# Side-chain swaps in an antibody Fv against ApaG

The target is protein ApaG from Shewanella sediminis.

Target sequence: MTSLEDSIKVEVKTEYIEGQSSPTEERYLFRYTITIVNLGEKAVTLKSRYWSITDANNHNSEVRGEGVVGETPTIEPDSAYQYTSGTVLETPLGVMQGSYTMITGEGESFKAQIPPFRLAVPGMLH

Starting Fv sequence: VH: QVQLVQSGAEVKKPGASVKVSCKASGYTFTRYDIHWVRQAPGQGLEWMGYINPKYIIKKYNEKFRGKATMTSDTSASTAYMELSSLRSDDTAVYYCAREDTSTQGLDYWGQGTTVTVSS VL: DIVMTQSPSTLSASVGDRVTITCKASQDIMFFFAWYQQKPGKAPKLLISDVSKLQSGVPSRFSGSGSGTEFTLTISSLQPDDFATYFCQQDYGNIWTFGQGTKLEIK

A model of the two together, with the target as the first chain:
């Protein structure tokens, strides 16, 4: 491990929630499940989140908050944390990306990157 | 097709422990979480926790931390829950249930295991 | 913990009636919500996930609605097979919780 940031792997799974969406009202709801894997040698605590959300009209919105789903989890070495949350887009396609602010038991602060991932209504690319 | 088959009823004395099994079939065991839910006689449903067999993620309802231990055996497609230091108020039906990540619901349930704790 | 409060606790109704059960969450849980049916001596059965998504094999007389903090299960025309206890459940928080249950009794 060359840096603390490289020791945290973020995996994302998404799903369109058709029954709670309304295309005629330009409201598209998505669920995303995040798995945060600690590949490093130190326990890390997730303190805060940052999200950048861009829709198909290039409209960007940002979210900042403490923790995730009401938690500030500590993730031990060689362990993982998983949570599910949701977001709404005004278009059937969009991209989310961001970071988590993490702290070690020794007080070192760093950002674990969340690589860009697509939110899409199924079948839009056909 | 999807089945969760639990071990049989248990009668235990206070202070003993019990290990309930939940054997899954009809799906890929590591792709779904297994939850444990208890129901005391005449009472509602109480969520105890889950295990994710792929990443070995365990989450416990704080009420059961230290009381319950969840494990899994991927080669046998089986989840286990062990209850320690049994008391009479641990008497309940214990269910395992599968979480479908696409619906976020407990879509298949085991038949339940009755654990009776009496002196 | 997120508390799920069902009302009423017991409901008596006749075959053919329209029945409504309400569940209130102690905080906003978005759409992370499900309904279960349980008959005596049986495991619970998932009826509805994601507030309104009817599970396979569940009769179309069942429907779910709501969002945020308040959710409703409706049975449009009650049948004899529908008498059971109904539980709501949230899966938003780090501790999953069920409502206390609503016993539906058919007159």
């Amino acid at each position: 491990m060359t840096s603390l940031e490289d020791s945290i792997k973020v995996e994302v799974k998404t799903e369109y929630i058709e029954g709670q969406s309304s295309p005629t009202e330009e409201r598209y709801l998505f669920r995303y499940t995040i798995t945060i894997v600690n590949l490093g040698e130190k326990a890390v605590t997730l303190k805060s989140r940052y999200w950048s959300i861009t829709d198909a009209n290039n409209h960007n919105s940002e979210v900042r908050g403490e923790g995730v789903v009401g938690e500030t989890p500590t993730i031990e070495p060689d362990s993982a944390y998983q949570y599910t949350s949701g977001t709404v887009l005004e278009t059937p396609l969009g991209v989310m990306q961001g970071s988590y602010t993490m702290i070690t038991g020794e007080g070192e602060s760093f950002k674990a990157q969340i690589p860009p991932f697509r939110l899409a209504v199924p079948g839009m690319l056909h | 097709q999807v089945q969760l088959v639990q071990s049989g009823a248990e009668v235990k004395k206070p202070g003993a422990s019990v290990k309930v099994s939940c054997k899954a079939s009809g799906y890929t065991f590591t792709r779904y979480d297994i939850h444990w839910v208890r129901q005391a006689p005449g009472q509602g449903l109480e969520w105890m926790g889950y295990i994710n067999p792929k990443y070995i993620i365990k989450k416990y309802n704080e009420k059961f931390r230290g009381k319950a231990t969840m494990t899994s055996d991927t080669s046998a497609s089986t989840a286990y829950m062990e209850l320690s230091s049994l008391r009479s108020d641990d008497t309940a039906v214990y269910y395992c249930a599968r979480e479908d990540t696409s619906t976020q619901g407990l879509d298949y349930w085991g038949q339940g295991t009755t654990v009776t704790v009496s002196s | 913990d997120i508390v799920m409060t069902q009302s009423p606790s017991t409901l008596s109704a006749s075959v053919g009636d329209r029945v409504t059960i309400t569940c209130k969450a102690s905080q906003d849980i978005m759409f992370f919500f499900a309904w279960y049916q349980q008959k005596p001596g049986k495991a619970p059965k998932l009826l509805i996930s994601d507030v309104s998504k009817l599970q396979s094999g569940v009769p179309s007389r069942f429907s779910g609605s709501g969002s945020g903090t308040e959710f409703t299960l409706t049975i449009s025309s009650l049948q004899p097979d529908d008498f059971a206890t109904y539980f709501c459940q949230q899966d938003y928080g780090n501790i999953w919780t069920f409502g206390q249950g609503t016993k539906l009794e058919i007159k």

None of these binders has been made or assayed, so every structure and binding effect is a computed prediction.

## Heavy-chain loops H2 and H3

If the binder is given H:T103D, it is predicted to bind about as well as the starting design, which remains the baseline. (H: and L: mark the binder's heavy and light chains, target residues have no prefix, and each chain is numbered sequentially.) H:Thr103 only grazes target Arg31, whereas the aspartate forms a salt bridge with it. However, the new carboxylate lies near Glu15, H:Arg31 approaches Lys13, and L:Asn94 loses its hydrogen bond to Glu71. The like charges and the lost bond may offset the bridge.

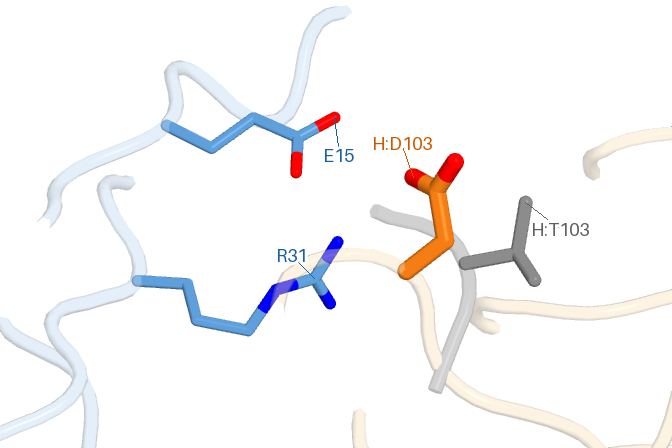
H:T103D beside target Glu15 and Arg31, with the old side chain gray, the new one orange and target residues blue. Only one of the repeated predictions is pictured each time, with dashes for its possible hydrogen bonds; only those that persist from model to model count as bonds in the text.

The predicted effect of H:Y55H together with H:Q104A is weaker binding. H:Tyr55 hydrogen-bonds to Glu11 and rests against Thr35; histidine touches Thr35 and Ala80 but lacks the bond. Alanine gives up the hydrogen bond from H:Gln104 to Thr84 and most of its packing against Arg31. The bonds from H:Ser102 to Arg31 and from L:Asn94 to Glu71 also disappear. Either shortened side chain could be responsible.

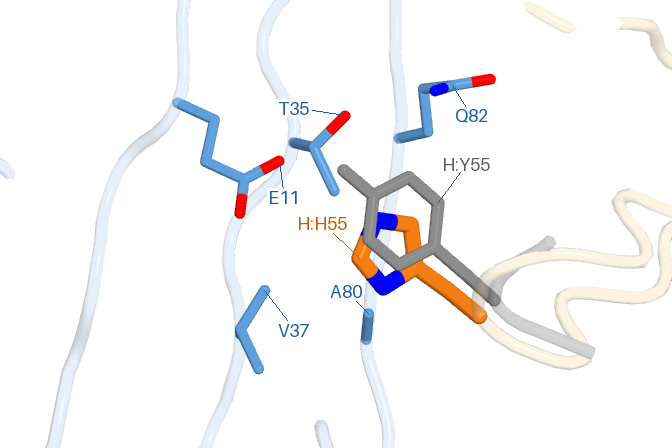
H:Y55H among target Glu11, Thr35, Val37, Ala80 and Gln82.

Engineered into the baseline, H:Y55S is predicted to loosen binding greatly. The variant has no reliable bound structure, so its contacts are unknown. Serine keeps a hydroxyl, but it is probably too short to reach Glu11 or cover Thr35 as tyrosine does.

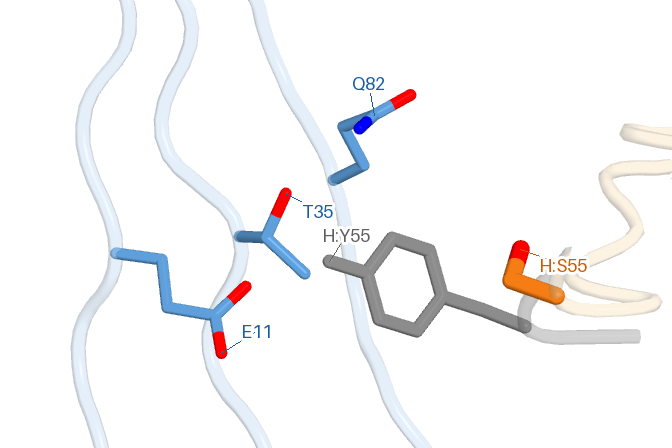
H:Y55S with target Glu11, Thr35 and Gln82.

Once H:Q104D is introduced, the Fv is expected to be neither a tighter nor a weaker binder. Aspartate trades the glutamine's Arg31 packing and Thr84 hydrogen bond for a salt bridge with Arg31. H:Thr103 takes up contacts with both residues and H:Asp100 pairs with Lys13, while H:Ser102 loses its backbone hydrogen bond to Arg31. The loop appears to find an equivalent arrangement, and the baseline keeps glutamine.

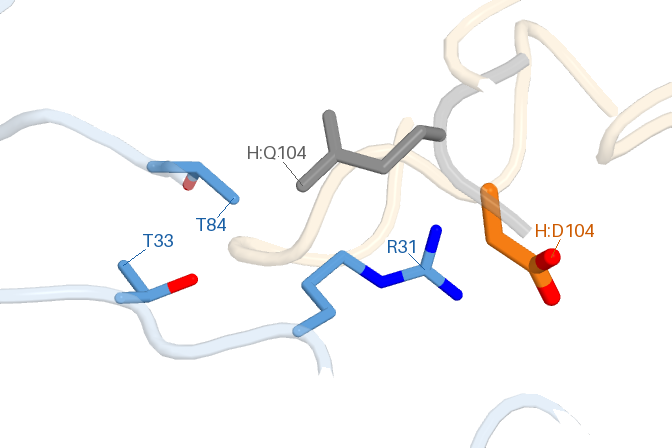
H:Q104D with target Arg31, Thr33 and Thr84.

## Light-chain loops and the heavy-chain contacts

Given L:V51F, the binder is expected to bind the target far worse. L:Val51, in loop L2, sits against Gln20 in a helical stretch of the target. The phenylalanine variant cannot be placed with confidence. A plausible explanation is that the ring overfills a space suited to valine.

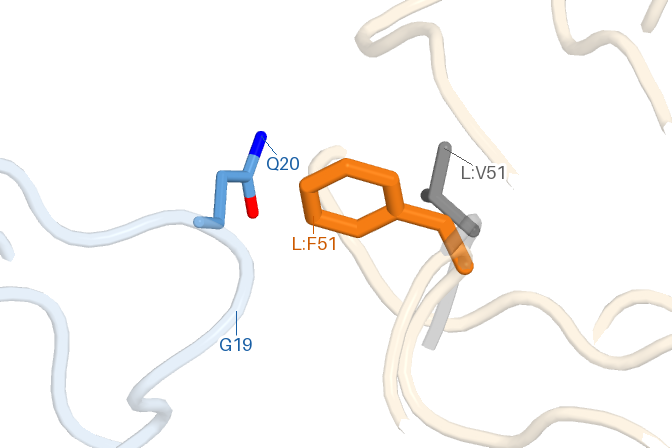
L:V51F next to target Gly19 and Gln20.

The computed effect of L:N94G is that binding gets weaker. L:Asn94, in loop L3, both hydrogen-bonds to Glu71 and packs against it, while glycine makes no lasting target contact. New contacts from H:Thr101 to Arg31 and H:Ser102 to Glu15 do not make up the difference. Removing the side chain may cost packing and also make the loop more flexible.

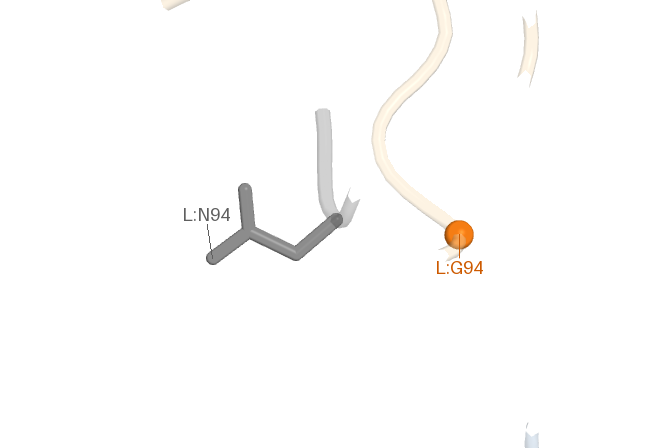
L:N94G, with the old binder overlaid on the new pose and no target residue near enough to draw.

Built into the baseline together, H:T103H and L:D50Y roughly preserve predicted binding and are not retained. The salt bridge from L:Asp50 to Arg31 is lost, but tyrosine hydrogen-bonds to that arginine, lies against it and Ile17, and makes a backbone hydrogen bond with Gln20. H:His103 meets Thr84, and the heavy chain gains contacts with Gln82 and Lys13, while the bond from L:Asn94 to Glu71 breaks. The salt bridge thus seems replaceable, at least in this pairing.

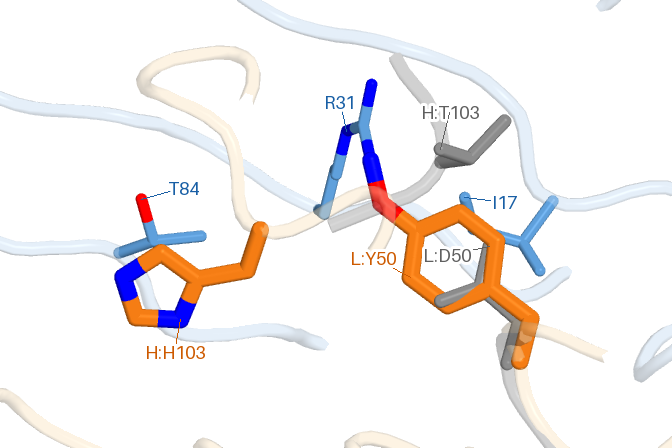
L:D50Y and H:T103H with target Ile17, Arg31 and Thr84.

Once H:Y55R is introduced, the Fv is modelled as a slightly weaker binder. Arginine turns the Glu11 hydrogen bond into a salt bridge and lies on Val37 and Ala80 instead of Thr35, while L:Phe32 gains packing on Arg31 and Gly86. Reaching Glu11 may keep the penalty small, with the nearby positive charge of Lys9 and the missing ring as possible costs.

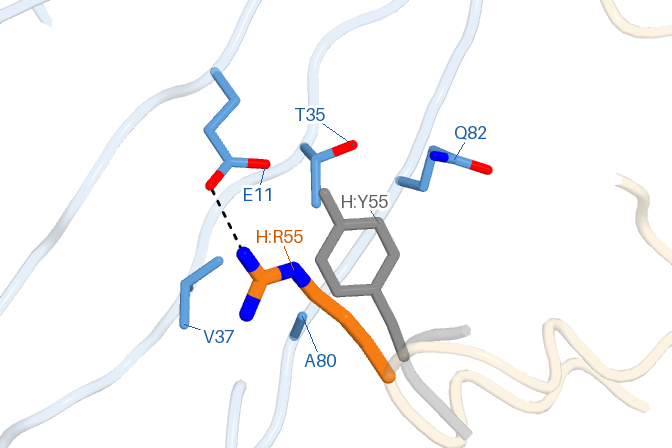
H:Y55R among target Glu11, Thr35, Val37, Ala80 and Gln82.

If the binder is given H:I57T and L:F31W, it is predicted to bind far worse. In the baseline, H:Ile57 touches Ala80, and L:Phe31 nestles among Ile17, Leu29 and Arg31. No dependable complex emerges for the variant. Tryptophan may be too large for its site, or threonine too small and polar, and the two effects cannot be separated.

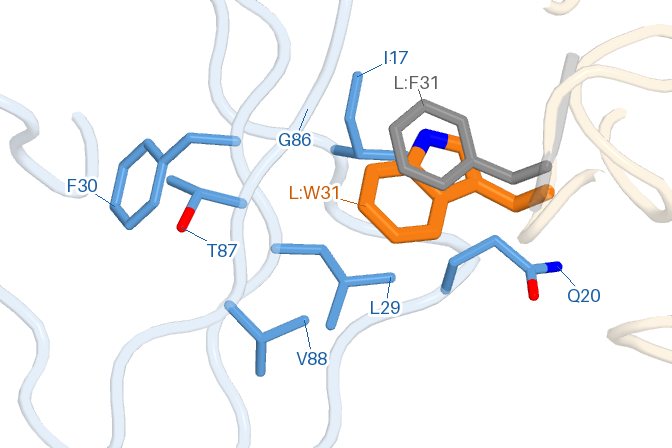
L:F31W with surrounding target residues, including Ile17, Gln20, Leu29 and Gly86.

The predicted effect of L:S52D is slightly stronger binding, and this variant becomes the baseline. Aspartate keeps the serine's hydrogen bond to Gln20 and adds packing against Gly19. The somewhat larger polar group may fit this helical stretch a little more closely.

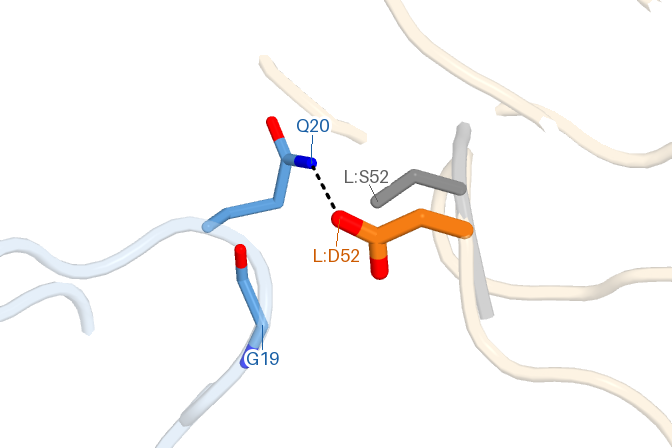
L:S52D next to target Gly19 and Gln20.

## Heavy-chain loops at the Glu11 to Glu15 strand

Engineered into the baseline, H:D33P and H:S102T tighten predicted binding, and both carry forward. H:Thr102 keeps the backbone hydrogen bond to Arg31 and adds packing against Glu15, plausibly through its extra methyl group. H:Thr101 gains a backbone hydrogen bond to Lys13, and H:Gln104 bonds to Thr84 while leaving Arg31. H:Asp33 only brushes Gln82 and proline has no persistent contact, so any contribution there is probably through loop shape. Neither swap can be credited alone.

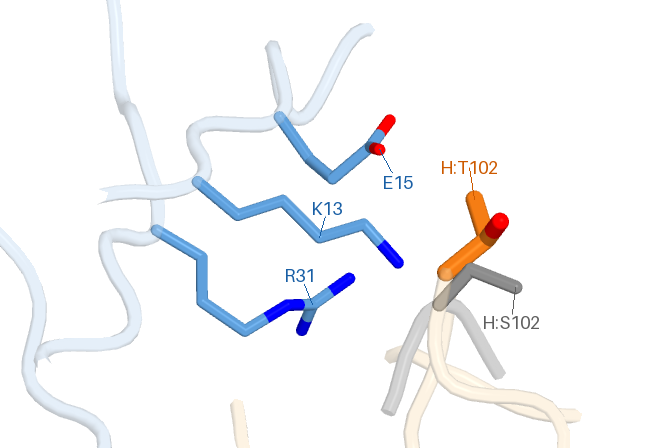
H:S102T with target Lys13, Glu15 and Arg31.

Once H:Y55L and H:T102R are introduced, the Fv is expected to become a weaker binder. H:Arg102 forms a salt bridge with Glu15 and keeps the backbone bond to Arg31, and L:Asn94 gains a bond to Tyr81. Leucine, however, cannot hydrogen-bond to Glu11 and only skims Thr35 and Gln82, and H:Thr101 loses its bond to Lys13. Earlier swaps at H:55 make the missing tyrosine the likelier cause, though this variant does not isolate it.

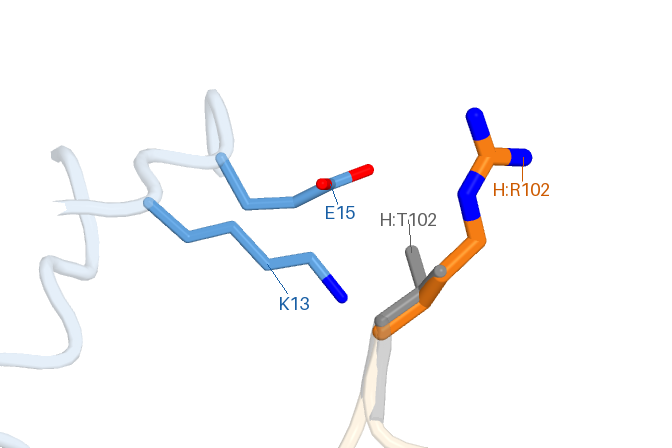
H:T102R with target Lys13 and Glu15.

If the binder is given H:Y55N, it is predicted to bind the target much worse. Its position on the target is too uncertain to assign contacts. Like serine, asparagine is polar but short, which suggests that a hydrogen-bonding group needs the reach and packing surface of a larger side chain to be useful here.

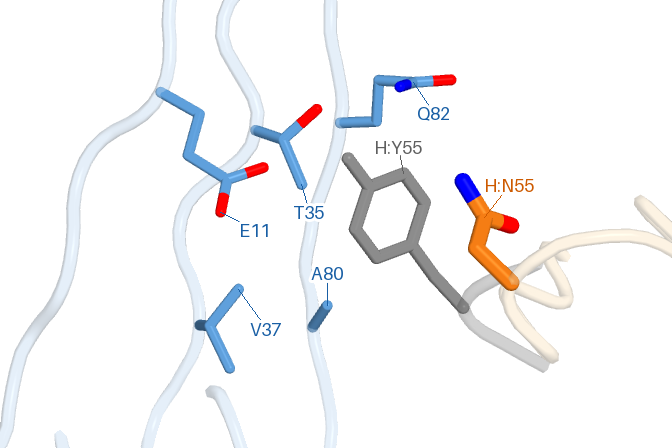
H:Y55N among target Glu11, Thr35, Val37, Ala80 and Gln82.

## Loops L3 and H2 around Glu71

The expected effect of L:N94K is that binding gets neither stronger nor weaker, so the baseline stands. Here L:Asn94 hydrogen-bonds to Glu71 and the Val69 backbone. Lysine loses those bonds but still lies against Glu71, and H:Thr101 loses its bond to Lys13. Set beside the glycine variant, this suggests that having a side chain at L:94 matters more than its particular hydrogen bonds.

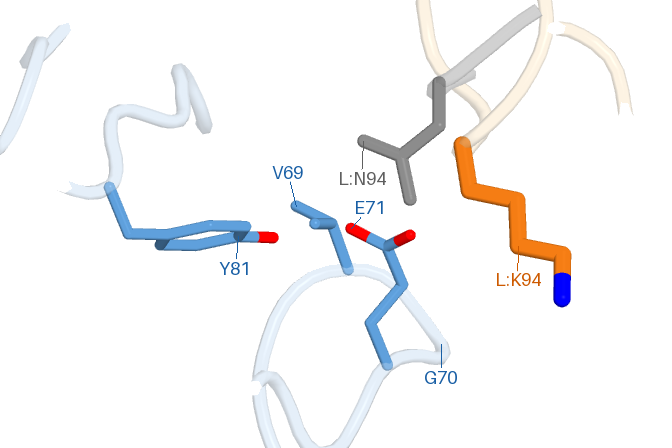
L:N94K with target Val69, Gly70, Glu71 and Tyr81.

Engineered into the baseline, L:D91Q is predicted to tighten binding and is kept. Neither residue makes a stable target contact, so the effect appears indirect. L:Asn94 gains hydrogen bonds to Tyr81 and the Gln82 backbone while giving up its packing on Glu71, and the bonds from H:Thr101 to Lys13 and H:Gln104 to Thr84 drop out. Removing the charge may let loop L3 settle differently, but the contacts do not fully explain the gain.

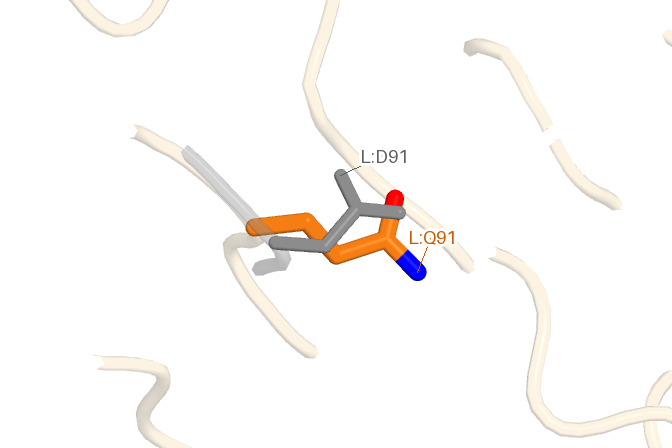
L:D91Q, with no target residue near enough to draw.

Once H:K59N is introduced, the Fv is modelled as neither a tighter nor a weaker binder, and the baseline keeps lysine. The salt bridge to Glu71 vanishes, and asparagine makes no regular contact in its place. Heavy-chain packing on Ala80, Tyr81 and Glu15 also thins, while L:Tyr92 meets Val69. The bridge may be worth little, as is common for charge pairs exposed to water.

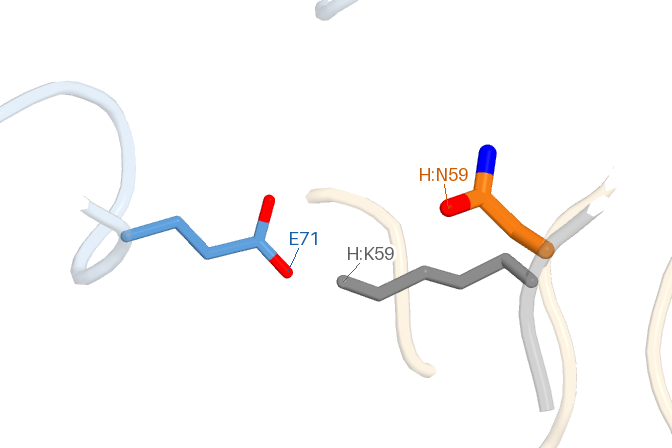
H:K59N beside target Glu71.

## Loop L2 at Gly19 and Gln20

If the binder is given L:D52S, restoring the original serine, it is expected to bind no differently, and the baseline keeps aspartate. Serine holds the Gln20 hydrogen bond but loses the Gly19 packing, while H:Gln104 gains a hydrogen bond and packing with Arg31. The earlier advantage of aspartate therefore seems marginal or dependent on the surrounding sequence.

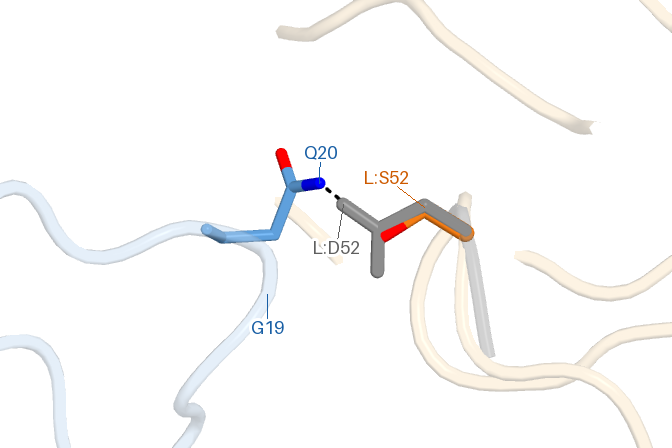
L:D52S next to target Gly19 and Gln20.

## The whole interface

The best design carries H:D33P, H:S102T, L:S52D and L:D91Q. It is predicted to bind far better than the starting Fv, and its interface is modelled with confidence.

Final Fv sequence: VH: QVQLVQSGAEVKKPGASVKVSCKASGYTFTRYPIHWVRQAPGQGLEWMGYINPKYIIKKYNEKFRGKATMTSDTSASTAYMELSSLRSDDTAVYYCAREDTTTQGLDYWGQGTTVTVSS VL: DIVMTQSPSTLSASVGDRVTITCKASQDIMFFFAWYQQKPGKAPKLLISDVDKLQSGVPSRFSGSGSGTEFTLTISSLQPDDFATYFCQQQYGNIWTFGQGTKLEIK

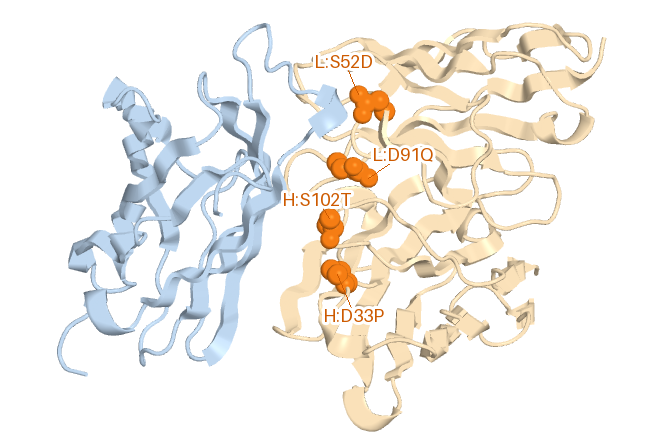
The final complex, with the target pale blue, the binder pale orange and side chains that differ from the start as orange spheres.

The predictions favor a binder that covers ApaG's strands with aromatic and aliphatic side chains while hydrogen-bonding to their polar residues. The clearest preference is tyrosine at H:55, which reaches Glu11 and covers Thr35 and Ala80. Arginine comes close, whereas short polar residues fare very poorly. Further packing comes from H:Ile57 at Ala80 to Gln82, L:Phe31 around Ile17 and Leu29, L:Val51 at Gln20, and the unvaried L:Met30 and L:Phe32 near Gly86. The models argue against a bulky ring at L:51 and against combining threonine at H:57 with tryptophan at L:31.

They also favor threonine at H:102 together with proline at H:33, glutamine over aspartate at L:91, and a polar side chain rather than glycine at L:94. At L:52, either aspartate or serine supplies the hydrogen bond to Gln20. Target Arg31 is engaged by both chains and accepts several arrangements of partners. Salt bridges alone are a poor guide: no variant that adds one improves predicted binding, and those that remove the bridge at L:50 or H:59 leave it about the same.